# Nanobody mutations against an M48 family metallopeptidase

The target is an M48 family metallopeptidase from Bacillaceae: MQIGGQTPVLLVQKYGVENPAVDVRLMKARWGSALTDKKMILLNAELIKAPKYCIDYVVLHELIHFKYNDHSEKFYQMLYSLMPDWEKRKAILDEEIVKDL

The binder starts as this nanobody, numbered sequentially along its chain: EVQLVESGGGLVQPGGSLRLSCAASGFIFSVYYMSWVRQAPGKGLEWIGRIGLIGDTKYNPSLESLVTISRDNSKNTLYLQMNSLRAEDTATYYCAREFDNGRSLIRGEYDYWGQGTTVTVSS

The predicted pose of the binder on its target:
Amino acid sequence: MQIGGQTPVLLVQKYGVENPAVDVRLMKARWGSALTDKKMILLNAELIKAPKYCIDYVVLHELIHFKYNDHSEKFYQMLYSLMPDWEKRKAILDEEIVKDL
Amino acid sequence: EVQLVESGGGLVQPGGSLRLSCAASGFIFSVYYMSWVRQAPGKGLEWIGRIGLIGDTKYNPSLESLVTISRDNSKNTLYLQMNSLRAEDTATYYCAREFDNGRSLIRGEYDYWGQGTTVTVSS
């Protein structure tokens, strides 16, 4: 699957992350997950309810885990560099979509 | 080491106002949802409200008209403004950091709590 938007493609190209397999499934606890040993990301099926720019945030978040496994300062520095408005996208996702769950 | 330290509690008269602070250290404060929770003597925990990354707030409907939560990310500090205080608002007030497991759907889980600051509303 081609991951939409300019930012995820740049991450794959710039940092040597191979274009990972993408799978979709219903998940109870999170919007996404990175299975770096399998070169795969998982996306929650509930993301269908979200605007595309929120989905792009979730995809980018999981792709960065191919470089940084934890939520360190370096993780957030990269996230902010690639997507300066990521906090707004996360807030919309957390407040607008989660409120019915 | 993650630390949350509440301050600003004390004795206040009915109808009064009080501003509580929560000083945060040991983590990237700006990327966490933060909550205020209180516990009246002999009662369970009561959620007051939450503030998000961009200053977006949500409140317990029963307290919404009495409280305002704000944050100053440059000072790593969370605030609770309380107005028109009543004897029933007597409680220990805690700040709490929401657990973030990489991108959580689950709300209302907190991995670190402050020690609390006590507010007593009495004549």
């Amino acid at each position: 699957m081609q991951i939409g938007g300019q930012t995820p493609v740049l991450l794959v190209q710039k940092y040597g992350v191979e274009n990972p397999a993408v799978d979709v499934r219903l998940m109870k606890a999170r919007w996404g997950s990175a299975l770096t040993d399998k070169k795969m990301i998982l996306l929650n099926a509930e993301l269908i309810k979200a605007p595309k720019y929120c989905i792009d945030y979730v995809v980018l978040h999981e792709l960065i885990h191919f470089k940084y496994n934890d939520h360190s300062e370096k993780f957030y520095q990269m996230l902010y560099s690639l997507m300066p408005d990521w906090e707004k996208r996360k807030a919309i996702l957390d407040e607008e979509i989660v409120k019915d769950l | 080491e993650v630390q949350l330290v509440e301050s600003g509690g004390g004795l206040v008269q009915p109808g009064g106002s009080l501003r509580l602070s929560c000083a945060a250290s040991g983590f990237i404060f700006s990327v966490y949802y933060m909550s205020w929770v209180r516990q009246a003597p002999g009662k369970g925990l009561e959620w007051i409200g939450r503030i998000g990354l961009i200053g977006d707030t949500k409140y317990n409907p029963s307290l919404e008209s009495l409280v305002t939560i704000s944050r100053d990310n440059s000072k790593n500090t969370l605030y609770l403004q309380m107005n028109s205080l009543r004897a029933e608002d007597t409680a220990t007030y805690y700040c709490a950091r929401e657990f973030d497991n990489g991108r959580s759907l689950i709300r209302g889980e907190y991995d670190y709590w402050g020690q609390g600051t006590t507010v007593t509303v009495s004549s």

All structures and effects on binding here are computed estimates, and none has been measured.

## CDR3 and CDR1 contacts

How would you characterise the impact of I106V on the bound state? It is predicted to be unaltered, so the starting design remains the template, the best design so far on which each trial is built. Ile106 in the binder's CDR3 rests against target Ala29, whereas the shorter valine only grazes it. That small contact appears to contribute little.

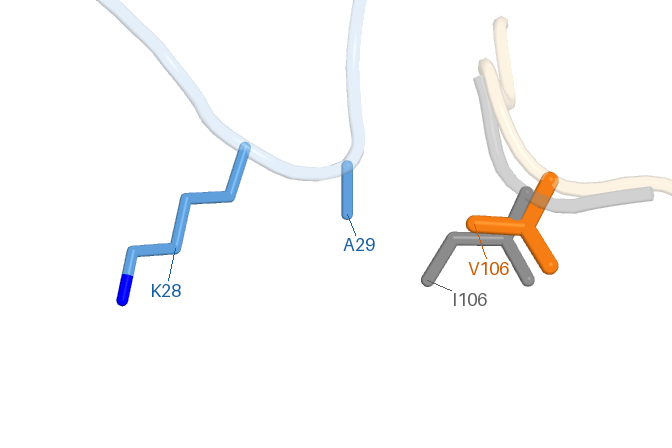
I106V near target Lys28 and Ala29, with the old side chain grey, the new one orange and target residues blue. In every panel, a dashed line is a polar contact in that particular model; the text goes by what most predictions agree on, which may be fewer bonds.

What does V31L do to binding? It weakens predicted binding and is set aside. Val31 in CDR1 sits against the rings of target Tyr76 and Trp86, but the leucine variant cannot be placed reliably. Both side chains are hydrophobic, so leucine's extra size or different branching may be the obstacle.

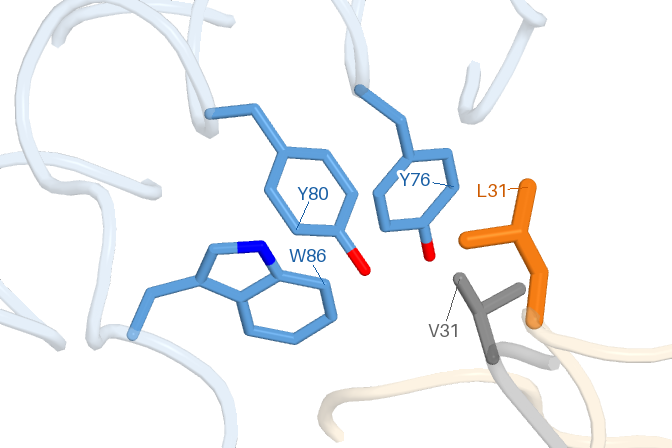
V31L beside target Tyr76, Tyr80 and Trp86.

Does the variant with L53I and R107Q hold on to the target more tightly? Seemingly not; its modelled grip stays similar, and the template stands. In CDR2, Ile53 meets target Trp86, Glu87 and Lys90, as leucine does. In CDR3, Gln107 trades arginine's salt bridge to target Glu95 and contact with Val98 for a hydrogen bond to the Asp94 backbone. New contacts from binder Asn101 to target His71 and binder Arg103 to target Glu62 may help compensate.

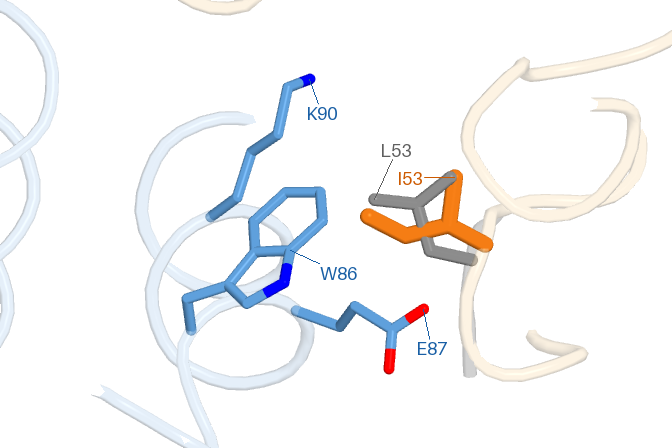
L53I against target Trp86, Glu87 and Lys90.

How does R107G affect the bound state? It is predicted to be destabilised, so arginine stays. Glycine removes the side chain that reaches target Glu95 and Val98, and the binding pose becomes uncertain. Since glutamine is tolerated alongside L53I, added loop flexibility is a likelier cause than lost charge alone.

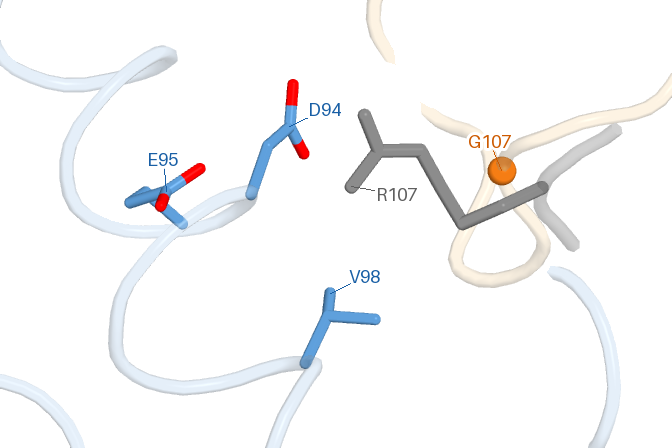
R107G near target Asp94, Glu95 and Val98.

What does G102T do to binding? Nothing notable; computed binding holds steady, and the template keeps glycine. Gly102 in CDR3 hardly reaches target His61, while threonine settles against it. There seems to be room for a small side chain, but little reward for adding one.

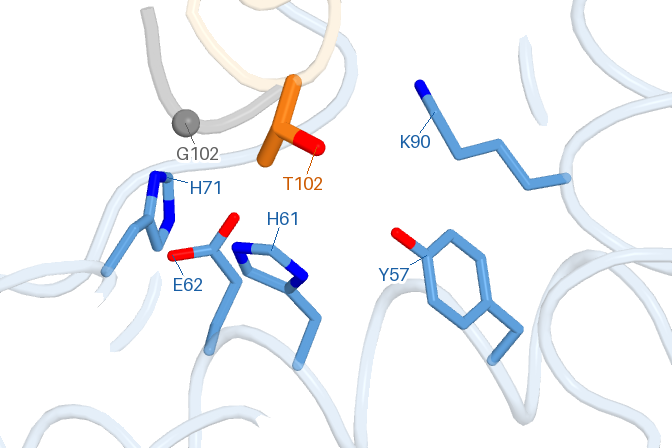
G102T among target Tyr57, His61, Glu62, His71 and Lys90.

Does combining V31Y and G102A tighten the hold? Seemingly not; the predicted grip loosens, and neither is kept. No dependable pose shows the new contacts. Bulky tyrosine could crowd target Tyr76 and Trp86, which would fit the V31L result, but alanine's share cannot be separated out.

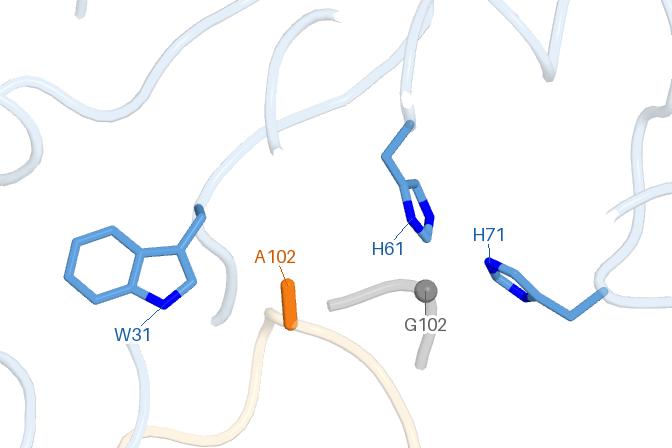
G102A near target Trp31, His61 and His71, with the variant laid onto the template's pose.

## CDR2 and the middle of CDR3

What is the impact of I54K on the bound state? The modelled complex is destabilised, so isoleucine stays. Ile54 in CDR2 lies against Glu87 and Ala91 on a target helix, while the lysine variant finds no clear placement. Although lysine might pair with the glutamate, this spot seems better suited to a branched, nonpolar side chain.

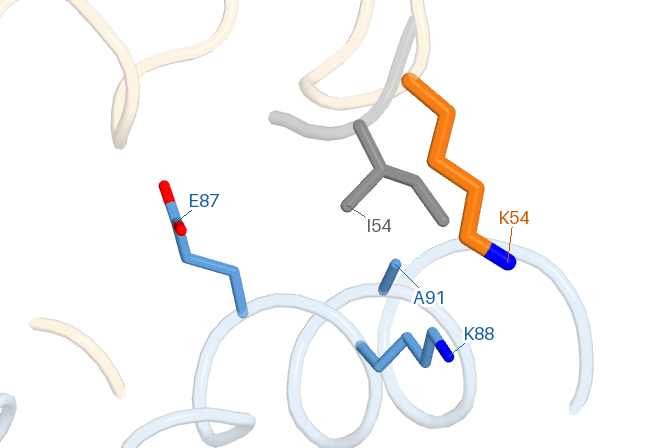
I54K beside target Glu87, Lys88 and Ala91.

What do R50Q and R103S do to binding? Predicted binding stays level, and the template is unchanged. Binder Gln50 loses arginine's salt bridge to target Glu95 and finds no lasting replacement. Binder Ser103 retains the contact with target His61 and the backbone-to-backbone hydrogen bond with Trp31. Neither arginine appears essential, though opposing effects could be cancelling.

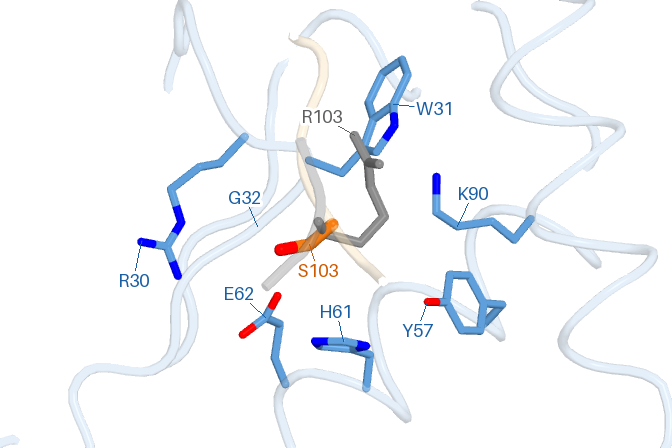
R103S among target Arg30, Trp31, His61 and Glu62.

Does the variant with N101D and L105P grip more tightly? Seemingly not; its computed hold is similar, and the pair is not adopted. Binder Asn101 only brushes target His71, whereas Asp101 bonds to it through its own backbone and forms a salt bridge with target Arg30. Binder Leu105 covers target Ala29, Arg30 and Trp31, but proline touches only Trp31 and, lacking an amide hydrogen, gives up the backbone bond to Ala29. Binder Ile106 shifts from target Ala29 to Asp94, and Ile54 in CDR2 gains target Lys88. Gains and losses may balance.

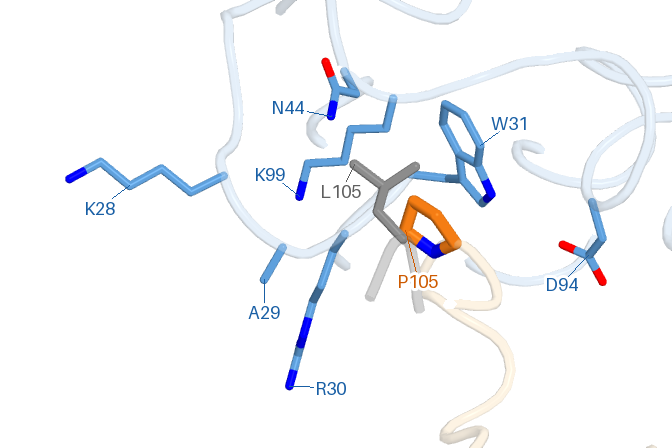
L105P beside target Lys28, Ala29, Arg30 and Trp31.

How would you characterise the impact of N101D alone? The bound state is predicted to be greatly stabilised, and this variant becomes the template. Binder Asp101 again replaces a glancing contact with a hydrogen bond to target His71 and a salt bridge to Arg30, while binder Ile54 picks up target Lys88. Aspartate is nearly the same shape as asparagine, so charge pairing probably drives the gain. The comparison also implies that L105P cancels this benefit in the previous trial.

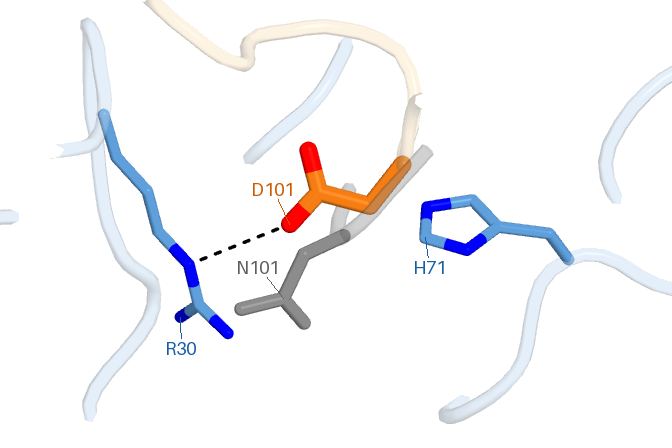
N101D with target Arg30 and His71.

## Against the target's helices

What do I28L and D100E do to binding? They sharply weaken predicted binding and are discarded. In the template, binder Ile28 leans on target Glu73 and Tyr76, and binder Asp100 forms a salt bridge with target Lys90, close to Asp94. The variant's placement is uncertain. Both mutations preserve chemical character, suggesting that shape or reach matters at one or both positions.

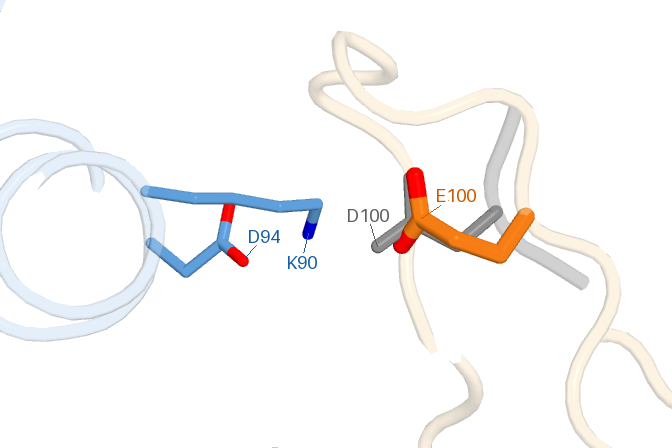
D100E near target Lys90 and Asp94.

Does the variant with Y33E and L53F hold on more tightly? Seemingly not; its modelled grip is far looser, and the template stands. Binder Tyr33 lies against target Asp94 and hydrogen bonds to it, while binder Leu53 meets target Trp86 and Glu87. Glutamate could repel Asp94, and phenylalanine could crowd the helix. With two mutations and no trustworthy pose, neither can be singled out.

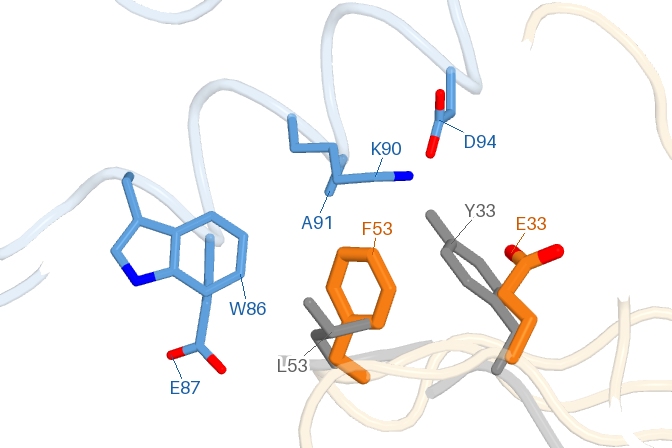
L53F and Y33E facing target Trp86, Glu87, Lys90, Ala91 and Asp94.

How does R103L affect the bound state? It is predicted to be stabilised, and R103L joins N101D in the template. Binder Arg103 makes a salt bridge with target Glu62 and a hydrogen bond to the Gly32 backbone, but sits near the target's positive Arg30. Leucine keeps the backbone bond to target Trp31 and nestles among Trp31, Gly32, Tyr57, Val58, His61 and Glu62. Binder Leu53 and Asp101 also gain packing against target Lys90 and His71, respectively. Filling this pocket without charge repulsion plausibly outweighs the lost polar bonds; serine, tried earlier, would offer little bulk.

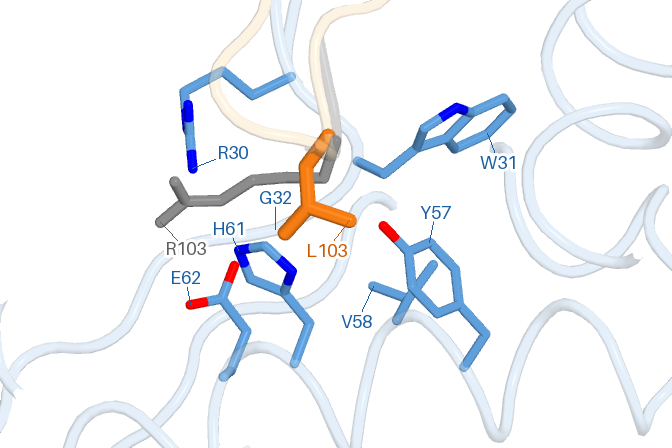
R103L among target Arg30, Trp31, Gly32, Tyr57, Val58, His61 and Glu62.

## Around the target's Arg30 loop

What do D101Y and L105F do to binding? They weaken computed binding, and neither is carried forward. Binder Tyr101 loses aspartate's links to target Arg30 and His71. Binder Phe105 retains leucine's contacts and adds target Lys28, Val98 and Leu101. Nearby, binder Asp100 switches from target Lys90 to Tyr76, and binder Gly102 from target Tyr57 to Lys90. The lost salt bridges probably outweigh the wider packing, though phenylalanine's own effect is unknown.

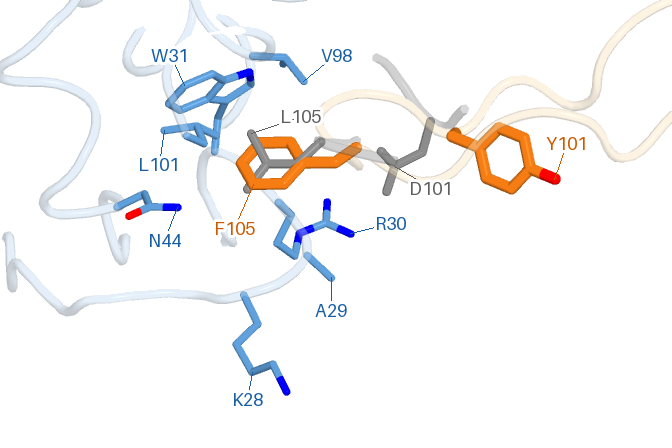
L105F and D101Y near target Lys28, Ala29, Arg30, Trp31, Val98 and Leu101.

Does the G102E variant hold the target more firmly? Seemingly not; its predicted grip loosens, so glycine stays. Glutamate gains a salt bridge to target Arg30, a hydrogen bond to His61 and contact with His71, while its backbone bond moves from target Tyr57 to Lys90. It also approaches the target's negative Glu62. Given that threonine is tolerated on an earlier template, this repulsion or the extra length may be responsible.

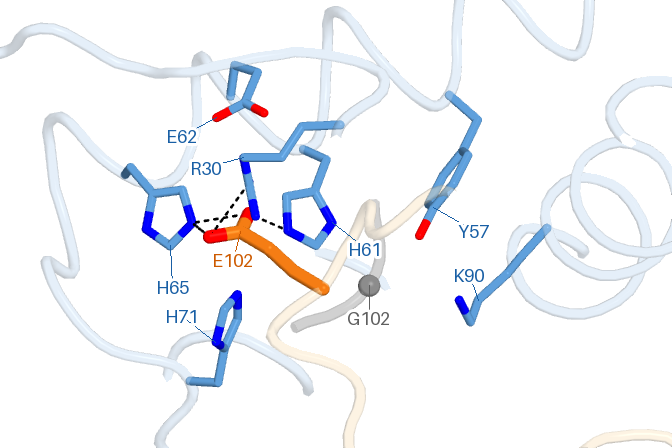
G102E among target Arg30, Tyr57, His61, Glu62, His71 and Lys90.

How do L105R and I106W affect the bound state? The modelled complex is destabilised, and both are dropped. Binder Arg105 preserves leucine's contacts, adding a salt bridge to target Glu46 and a hydrogen bond to the Met27 backbone. However, binder Trp106 only skims target Ala29, where isoleucine rests, and binder Arg50 loses its bridge to target Glu95. The contacts do not reveal which mutation costs more.

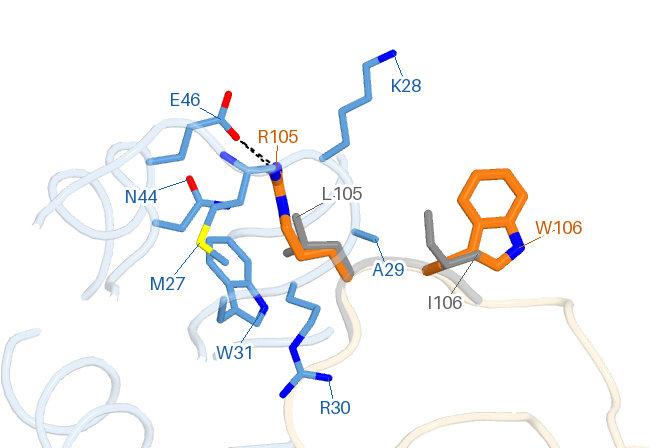
L105R and I106W beside target Met27, Ala29, Arg30, Trp31 and Glu46.

## CDR2 facing target Glu95

What do D56N and K58A do to binding? They strengthen predicted binding, and both enter the template. Binder Asp56 places a negative charge near target Glu95, whereas neutral asparagine hydrogen bonds to it. Binder Ala58 gives up lysine's salt bridge to that glutamate, and binder Tyr33 gains a hydrogen bond to it. Relief of repulsion is a plausible explanation, but neither mutation is tested alone.

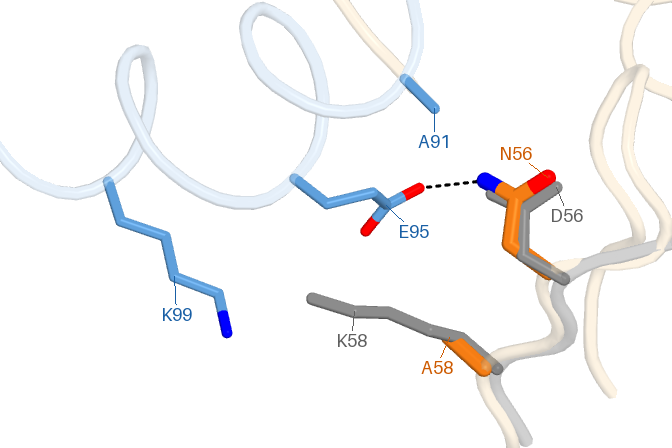
D56N and K58A near target Ala91, Glu95 and Lys99.

## CDR3 facing target Ala29

Does the L105G variant hold on more tightly? Seemingly not; its computed grip loosens, and leucine stays. Glycine preserves the backbone bond to target Ala29 but loses leucine's packing against target Ala29, Arg30, Trp31 and Leu101. The side chain apparently supplies something that the backbone bond cannot replace.

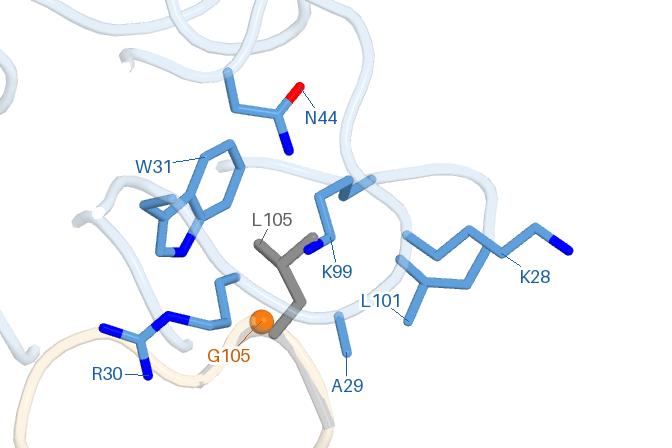
L105G beside target Ala29, Arg30, Trp31 and Leu101.

How would you characterise the impact of L105E on the bound state? It is predicted to be strongly destabilised, so the template is unchanged. Glutamate still touches target Ala29, Arg30 and Trp31 and adds hydrogen bonds to Asn44 and the Ala29 backbone, but loses target Leu101. Elsewhere, target Glu95 gains packing from binder Asn56 and loses its bond to binder Tyr33. The new bonds probably fail to repay the cost of partly removing a charged group from water.

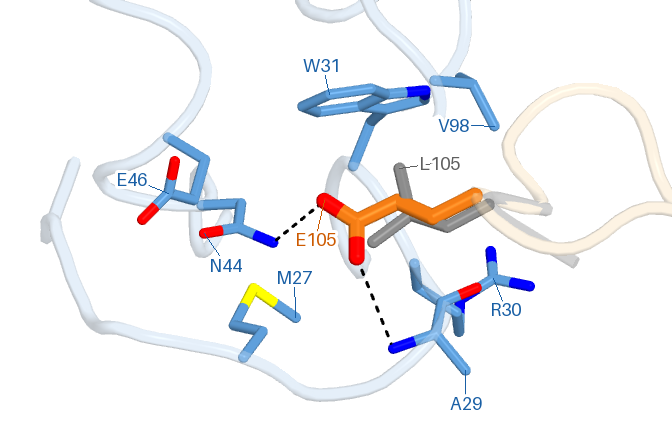
L105E among target Ala29, Arg30, Trp31, Asn44 and Glu46.

## The whole interface

The best design carries D56N, K58A, N101D and R103L, and is predicted to bind far better than the start: EVQLVESGGGLVQPGGSLRLSCAASGFIFSVYYMSWVRQAPGKGLEWIGRIGLIGNTAYNPSLESLVTISRDNSKNTLYLQMNSLRAEDTATYYCAREFDDGLSLIRGEYDYWGQGTTVTVSS

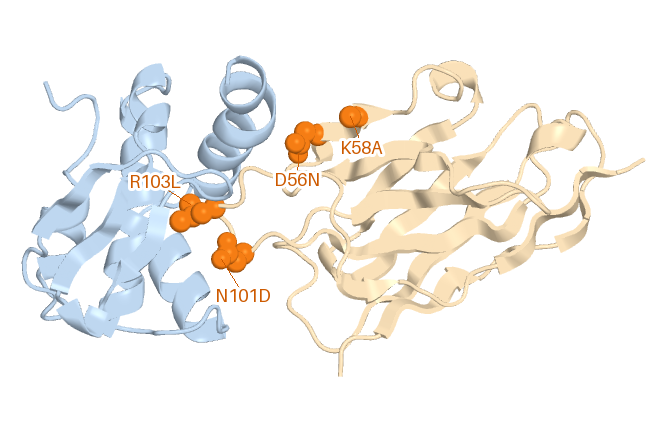
The final complex, with the target pale blue, the binder pale orange and side chains that differ from the start as orange spheres.

In CDR3, the predictions favour aspartate at 101 to pair with target Arg30, leucine at 103 to fill the pocket around target Trp31, Tyr57 and His61, and leucine at 105 to combine nonpolar packing with a backbone bond to target Ala29. They disfavour glycine, proline or glutamate at 105, glutamate at 102 and glycine at 107. Arg107 need not owe its place to a salt bridge, since in the best design it only lies near the like-charged target Lys90. Threonine at 102 and valine at 106 appear tolerated.

Along the target's helices, the predictions favour compact, nonpolar Val31 and Ile54 on the binder. Paired mutations give less direct support for keeping binder Ile28 and Leu53 for packing, Tyr33 for hydrogen bonding and Asp100 for its salt bridge. Facing target Glu95, neutral Asn56 together with Ala58 is preferred to the charged pair. Overall, the predictions favour side chains that fit closely and suit all the neighbouring charges, and they warn against extra bulk at binder position 31 or added contacts that bring like charges together.